Client: What is the target, and where does the nanobody sit?

Consultant: It is a CdiI immunity domain-containing protein from Oceanospirillales, possibly just one domain. The modelled site is an acid-rich helical surface with adjoining loops. Every structure and outcome here is computed, not measured.

Client: The target sequence is: MIIEEPLGRILDIYCDVNSLDLVNNISENLKGYDEVKLKQQLRDAIENDSISTKSYEIVTGEEYESQEDLKAWFVELWEIIFKTKYSDKL

The starting nanobody, numbered sequentially rather than by an antibody scheme, is: QVQLVETGGGLVQAGGSLRLSCVASGGTFRIFSWGWFRQAPGKERDFVAGITERYGSTYYQDSVKGRFTISRDNAKNTVYLQMNSLKPEDTAVYYCKANASSDDDDYKRYTVWGRGTLVTVSS

Predicted starting complex, target first:
Amino acid sequence: MIIEEPLGRILDIYCDVNSLDLVNNISENLKGYDEVKLKQQLRDAIENDSISTKSYEIVTGEEYESQEDLKAWFVELWEIIFKTKYSDKL
Amino acid sequence: QVQLVETGGGLVQAGGSLRLSCVASGGTFRIFSWGWFRQAPGKERDFVAGITERYGSTYYQDSVKGRFTISRDNAKNTVYLQMNSLKPEDTAVYYCKANASSDDDDYKRYTVWGRGTLVTVSS
Repeated sequence: MIIEEPLGRILDIYCDVNSLDLVNNISENLKGYDEVKLKQQLRDAIENDSISTKSYEIVTGEEYESQEDLKAWFVELWEIIFKTKYSDKL
Repeated sequence: QVQLVETGGGLVQAGGSLRLSCVASGGTFRIFSWGWFRQAPGKERDFVAGITERYGSTYYQDSVKGRFTISRDNAKNTVYLQMNSLKPEDTAVYYCKANASSDDDDYKRYTVWGRGTLVTVSS
């Protein structure tokens, strides 16, 4: 199942298993993306498990053993992209 | 070969408090996130709380929100779990988990588990 843009595109470009060093480039390349929607999508993935480990692997090639491991990565990814602490409160 | 060692488990009455600690040591490593998990007798291991190293973002299982607090001390390679308002249902072996790397590739990561510490909450 395809992950909707903008999050799906960011995962495909920057979080691909073969080029994970690109993750550090995301925050400087957000111009043109809908950042409000991106925050909502990532929050939904963290809080509601909207992106399964299988969907994540289809897009990125990265395999996670559990949903909890993927959630931990999404919380870290929030910090990398937005350069701030994640909070479940808007 | 990073190793995790939990301490702070024990017997406590319902309504009481305990503080768990978990120290990482051994070789060269970098930690990206910590987690606490627990396993009650006859049940699967369940997530309790997590924290990132980068900015210290925290997240919790709903059943412990407001009662448990995860924190960490980067200088000591230590994560803590402050457990307040304990209930008999919190009785379990508590495991520390870390997501780490060997420092030669920040994205070549692995999971390491502690041996666990027993928490018993009596009614």

Is complex formation favoured or disfavoured by the binder mutations Ser57Arg, Arg109Ile and Thr111Arg?

Consultant: Ser57 in CDR2 hydrogen-bonds to the target's Glu79 and Tyr86 backbone. In CDR3, Arg109 salt-bridges target Glu76, and Thr111 grazes Asp69. Formation is predicted to be strongly disfavoured, with no reliable pose. Losing those polar bonds could explain it, but no mutation is isolated.

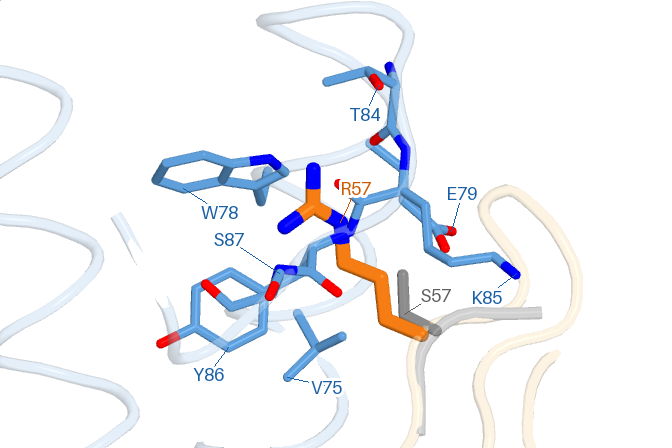
Ser57Arg overlaid on the parent pose near Glu79 and Tyr86, with the old side chain gray, the new orange and target residues blue. Only one of the repeated predictions is pictured each time, with dashes for its possible hydrogen bonds; the text follows the consensus of the predictions, so the two can differ.

Client: Would Tyr55Arg help or hurt?

Consultant: This CDR2 tyrosine lies against the target's Glu79, Lys83, Thr84 and Lys85. The prediction is that it hurts badly, leaving no convincing complex. Arginine probably packs less well and brings positive charge near the lysines.

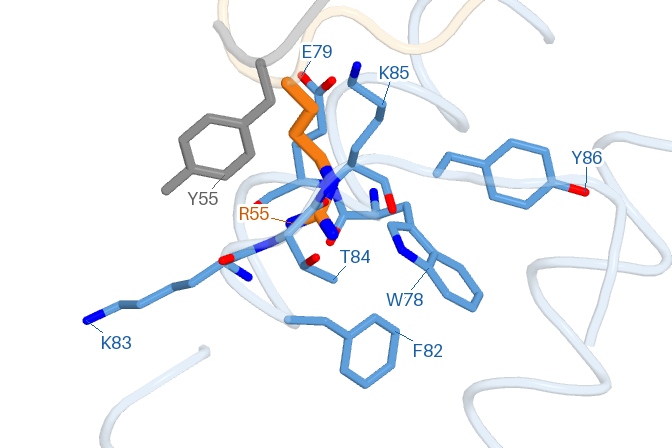
Tyr55Arg overlaid on the parent pose beside Glu79, Lys83 and Lys85.

Client: How does Phe32Tyr compare with the parent sequence?

Consultant: Phe32 in CDR1 rests against target Glu76. The variant is predicted to bind worse. Tyrosine keeps that contact, but the binder's Tyr107 loses target Val23 and Asn24, so the added hydroxyl may shift the fit.

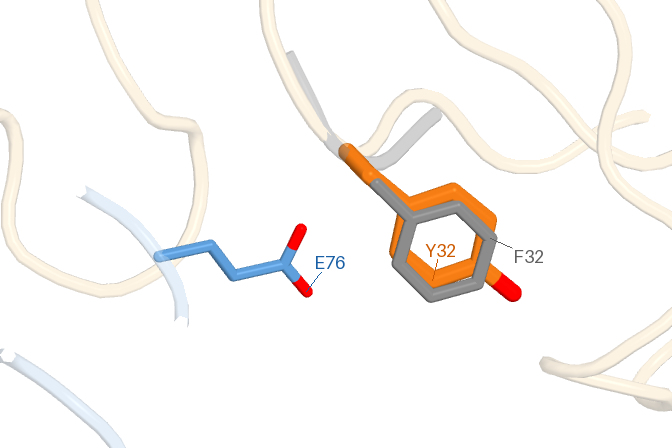
Phe32Tyr beside target Glu76.

Client: Do Thr52Ala, Arg54His and Ser57Thr favour the complex?

Consultant: All are in CDR2. Thr52 and Ser57 hydrogen-bond to target Glu79, while Arg54 leans on Glu79 and Ile80. The complex is predicted to be heavily disfavoured, and no dependable pose emerges. Together they may disrupt the grip on Glu79.

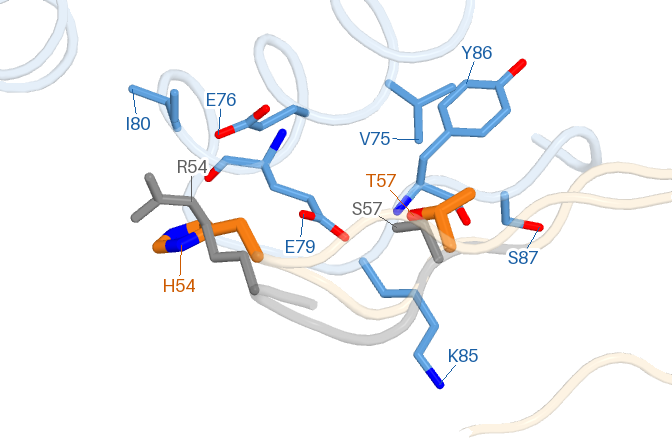
Ser57Thr and Arg54His overlaid on the parent pose around Glu79 and Ile80.

Client: Would Tyr55Asp, Tyr107Ser and Thr111Lys help or hurt?

Consultant: Tyr55 covers the target's Lys83 loop, and Thr111 skims Asp69. Tyr107 in CDR3 contacts target Leu20, Val23, Trp73 and Asn24. They are expected to hurt severely, with no credible docking. Removing both rings plausibly sacrifices too much packing.

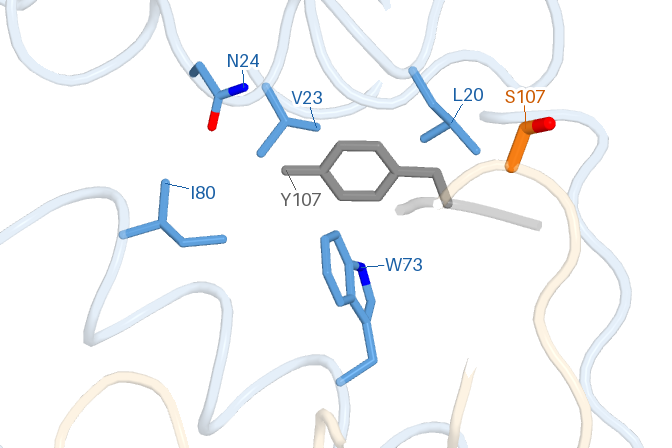
Tyr107Ser overlaid on the parent pose near Leu20, Val23 and Trp73.

Client: How does the binder compare after Phe32Tyr, Ser33Asp and Tyr59Pro?

Consultant: Phe32 meets target Glu76, neighbouring Ser33 brushes Ala72, and Tyr59 in CDR2 covers Lys71, Ala72 and Val75. Predicted binding is far worse, without a trustworthy pose. Proline may distort the strand, and aspartate may repel the acidic helix.

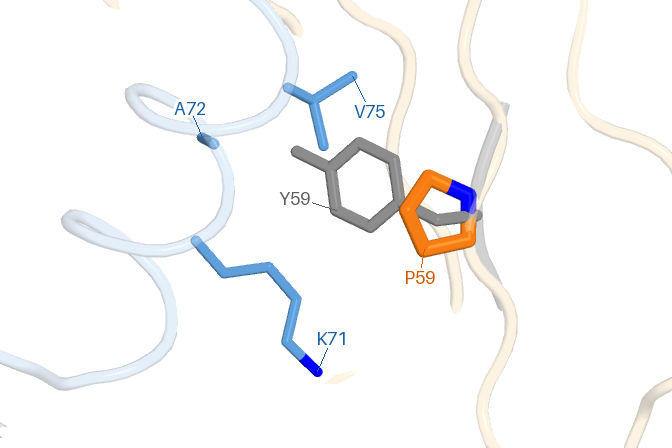
Tyr59Pro overlaid on the parent pose facing Lys71, Ala72 and Val75.

Client: Is formation favoured by Ser57Lys alone?

Consultant: The serine links target Glu79 and Tyr86. Formation is computed to be strongly disfavoured, with no settled pose. Lysine could in principle pair with glutamate, but is probably too long here.

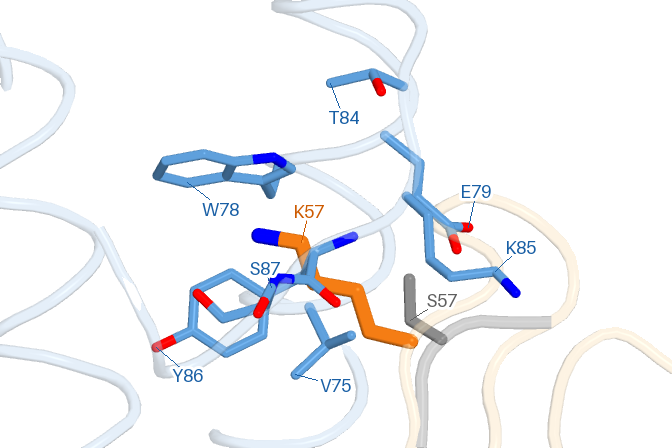
Ser57Lys overlaid on the parent pose near Glu79 and Tyr86.

Client: Would Thr52Ala, Gly56Phe and Tyr59Trp help or hurt?

Consultant: Thr52 contacts target Val75 and Glu79, Gly56 grazes Glu79 and Lys85, and Tyr59 lies on the helix around Ala72. They are predicted to help, so this variant becomes the parent sequence. Ala52 gives up threonine's hydrogen bond, Phe56 makes a backbone bond to Glu79, and Trp59 covers the same patch as tyrosine. The binder's Arg54 gains bonds to Asn24 and Glu79, and Tyr55 to the Lys83 backbone, although Tyr107 loses Val23 and Asn24. CDR2 seems better seated, but the credit cannot be divided.

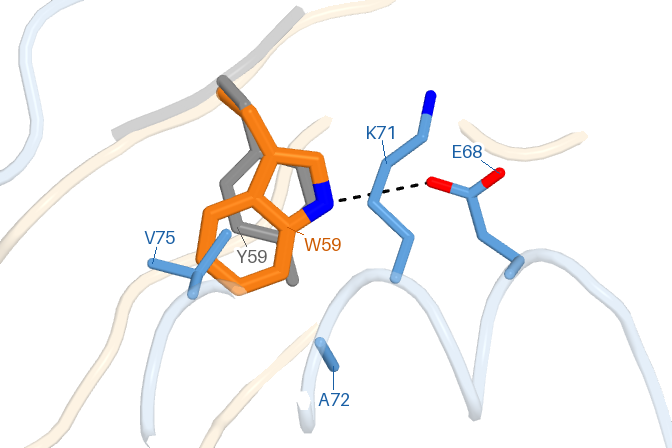
Tyr59Trp against Lys71, Ala72 and Val75.

Client: How do Arg54Tyr, Tyr55Pro and Ser57Ala compare with that parent?

Consultant: All three original residues bond to target Glu79 through their backbones, and they also reach Asn24, Lys83 and Tyr86, respectively. The variant is expected to bind much worse, with no reliable pose. Proline lacks a backbone NH and alanine a hydroxyl, which likely undoes that network.

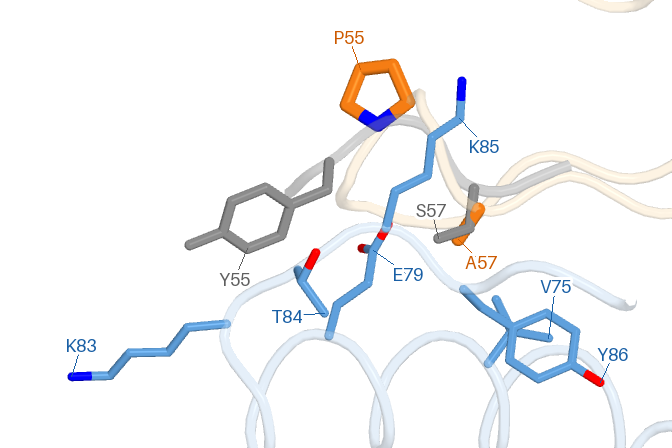
Ser57Ala and Tyr55Pro overlaid on the parent pose near Glu79, Lys83 and Tyr86.

Client: Do Phe32Tyr, Phe56Gly and Trp59Tyr favour the complex?

Consultant: These residues touch target Glu76, Glu79 and the Ala72 patch, respectively. The prediction strongly disfavours it. Gly56 and Tyr59 keep those contacts, but Tyr32 hardly reaches Glu76 and Tyr55 loses its bond to Lys83. Such modest changes do not explain so large a drop.

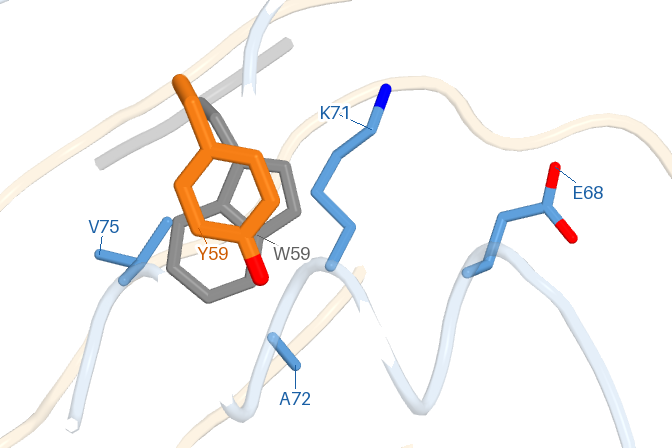
Trp59Tyr beside Lys71, Ala72 and Val75.

Client: Would Phe32Leu help or hurt?

Consultant: The phenylalanine still rests on target Glu76. It helps in the prediction, and this variant becomes the parent sequence. Leucine only brushes Glu76, while the backbones of the binder's Ser33 and Glu53 now bond to it. Arg109 loses its Glu76 salt bridge, and Tyr107 its packing against Leu20. A smaller side chain may let the backbone approach the helix.

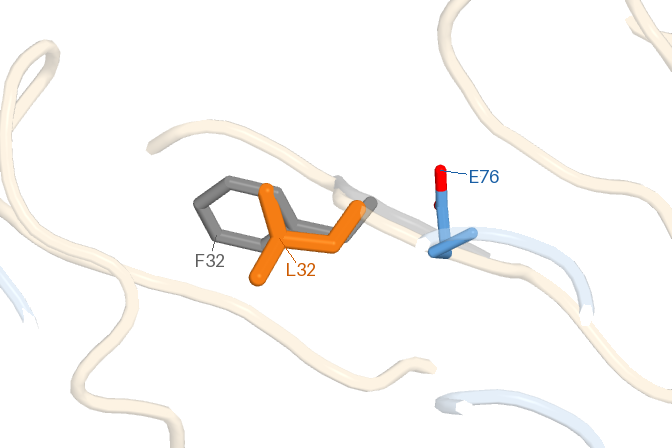
Phe32Leu beside target Glu76.

Client: How does the binder compare following Leu32Glu, Asp106Ser and Arg109His?

Consultant: Leu32 is near target Glu76. In CDR3, Asp106 bonds to the Asp21 backbone, and Arg109 now engages Glu62, Tyr64 and Trp73. Modelled binding is far worse, with no convincing pose. Glutamate may repel Glu76, and histidine would struggle to replace arginine's salt bridge to Glu62.

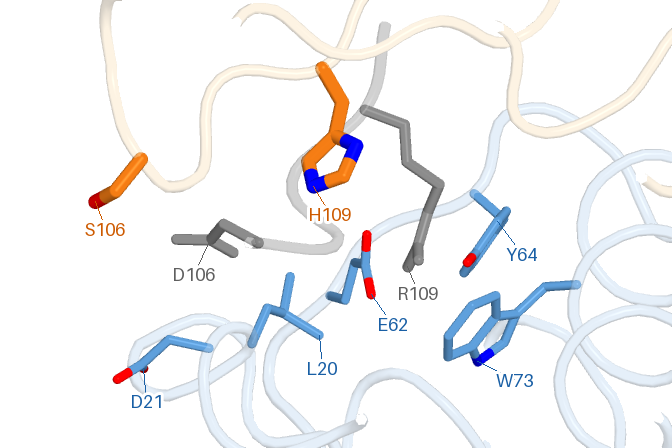
Arg109His and Asp106Ser overlaid on the parent pose near Asp21, Glu62, Tyr64 and Trp73.

Client: Is formation favoured or disfavoured by Ser57Glu?

Consultant: Serine still bonds to target Glu79 and Tyr86. Formation is predicted to be sharply disfavoured, with no dependable docking. Glu79 may repel it, but since lysine also fares badly, size and lost hydrogen bonding seem the common causes.

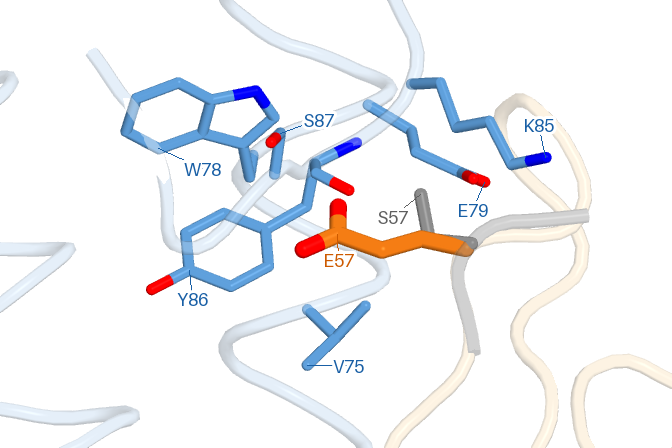
Ser57Glu overlaid on the parent pose near Glu79 and Tyr86.

Client: Would Thr111Asn help or hurt?

Consultant: Thr111 has no consistent target contact in this parent. The predicted answer is neither, really, so the parent sequence stays. Asparagine adds a hydrogen bond to target Asp69, perhaps too exposed to matter.

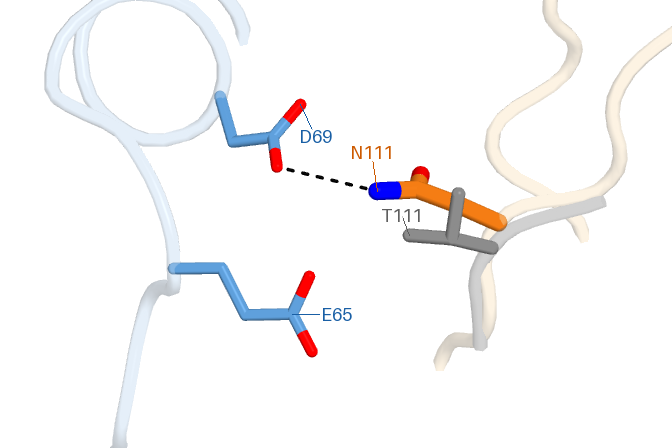
Thr111Asn near Glu65 and Asp69.

Client: How does a variant with Tyr55Phe, Tyr107Asn and Arg109Lys compare?

Consultant: Tyr55 bonds to the target's Lys83 backbone, Tyr107 lies against Val23, Trp73 and Ile80, and Arg109 holds Glu62 and Tyr64. It is predicted to bind far worse. Phe55 keeps the packing but loses the Lys83 bond, Asn107 touches only Leu20, and Lys109 merely skims Tyr64 and Trp73. Other contacts fade too, so the losses probably accumulate.

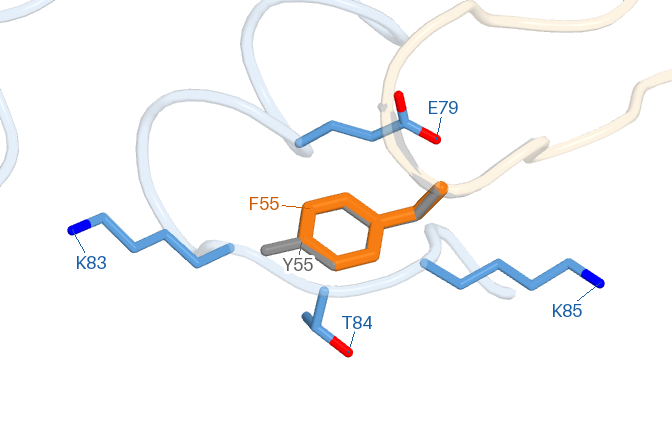
Tyr55Phe beside Glu79, Lys83, Thr84 and Lys85.

Client: Do Asp105Asn, Asp106Leu and Tyr107Lys favour the complex?

Consultant: In CDR3, Asp105 grazes target Asp21 and Asn24, Asp106 bonds to the Asp21 backbone despite their like charges, and Tyr107 covers the hydrophobic patch around Trp73. Formation is predicted to be disfavoured. Asn105 makes no steady contact, Leu106 takes over Val23 and Trp73, and Lys107 salt-bridges Asp21. These gains apparently fail to offset the lost ring and weakened contacts at the binder's Ser33, Trp59 and Arg109.

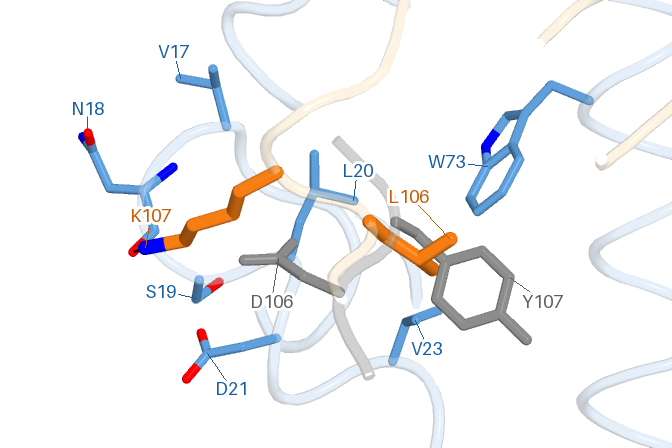
Tyr107Lys and Asp106Leu near Asp21, Val23 and Trp73, with the parent overlaid on the variant's pose.

Client: Which design is best overall?

Consultant: The one carrying Phe32Leu, Thr52Ala, Gly56Phe and Tyr59Trp, predicted to bind better than the start and with a confidently modelled interface. Its sequence is: QVQLVETGGGLVQAGGSLRLSCVASGGTFRILSWGWFRQAPGKERDFVAGIAERYFSTWYQDSVKGRFTISRDNAKNTVYLQMNSLKPEDTAVYYCKANASSDDDDYKRYTVWGRGTLVTVSS

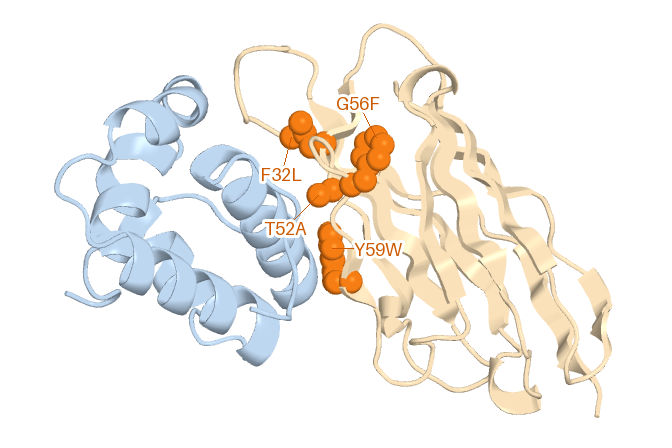
The final complex, target pale blue and binder pale orange, with changed side chains as orange spheres.

Client: So what does this target want from a binder?

Consultant: The predictions favour a CDR2 whose backbone, from Arg54 to Ser57, hydrogen-bonds to target Glu79, with a small serine at binder position 57 and tyrosine at 55 against the Lys83 loop. At 32 they prefer leucine to an aromatic ring, apparently letting nearby backbone reach Glu76.

They also favour Ala52, Phe56 and Trp59 as a set, with tryptophan covering the target helix around Ala72. In CDR3, they support tyrosine at 107 on the hydrophobic patch and arginine at 109 for Glu62 and Tyr64, though neither is tested alone. Avoid long charged side chains at binder position 57, arginine at 55 and tyrosine at 32, and do not assume that adding positive charge suits this acidic surface.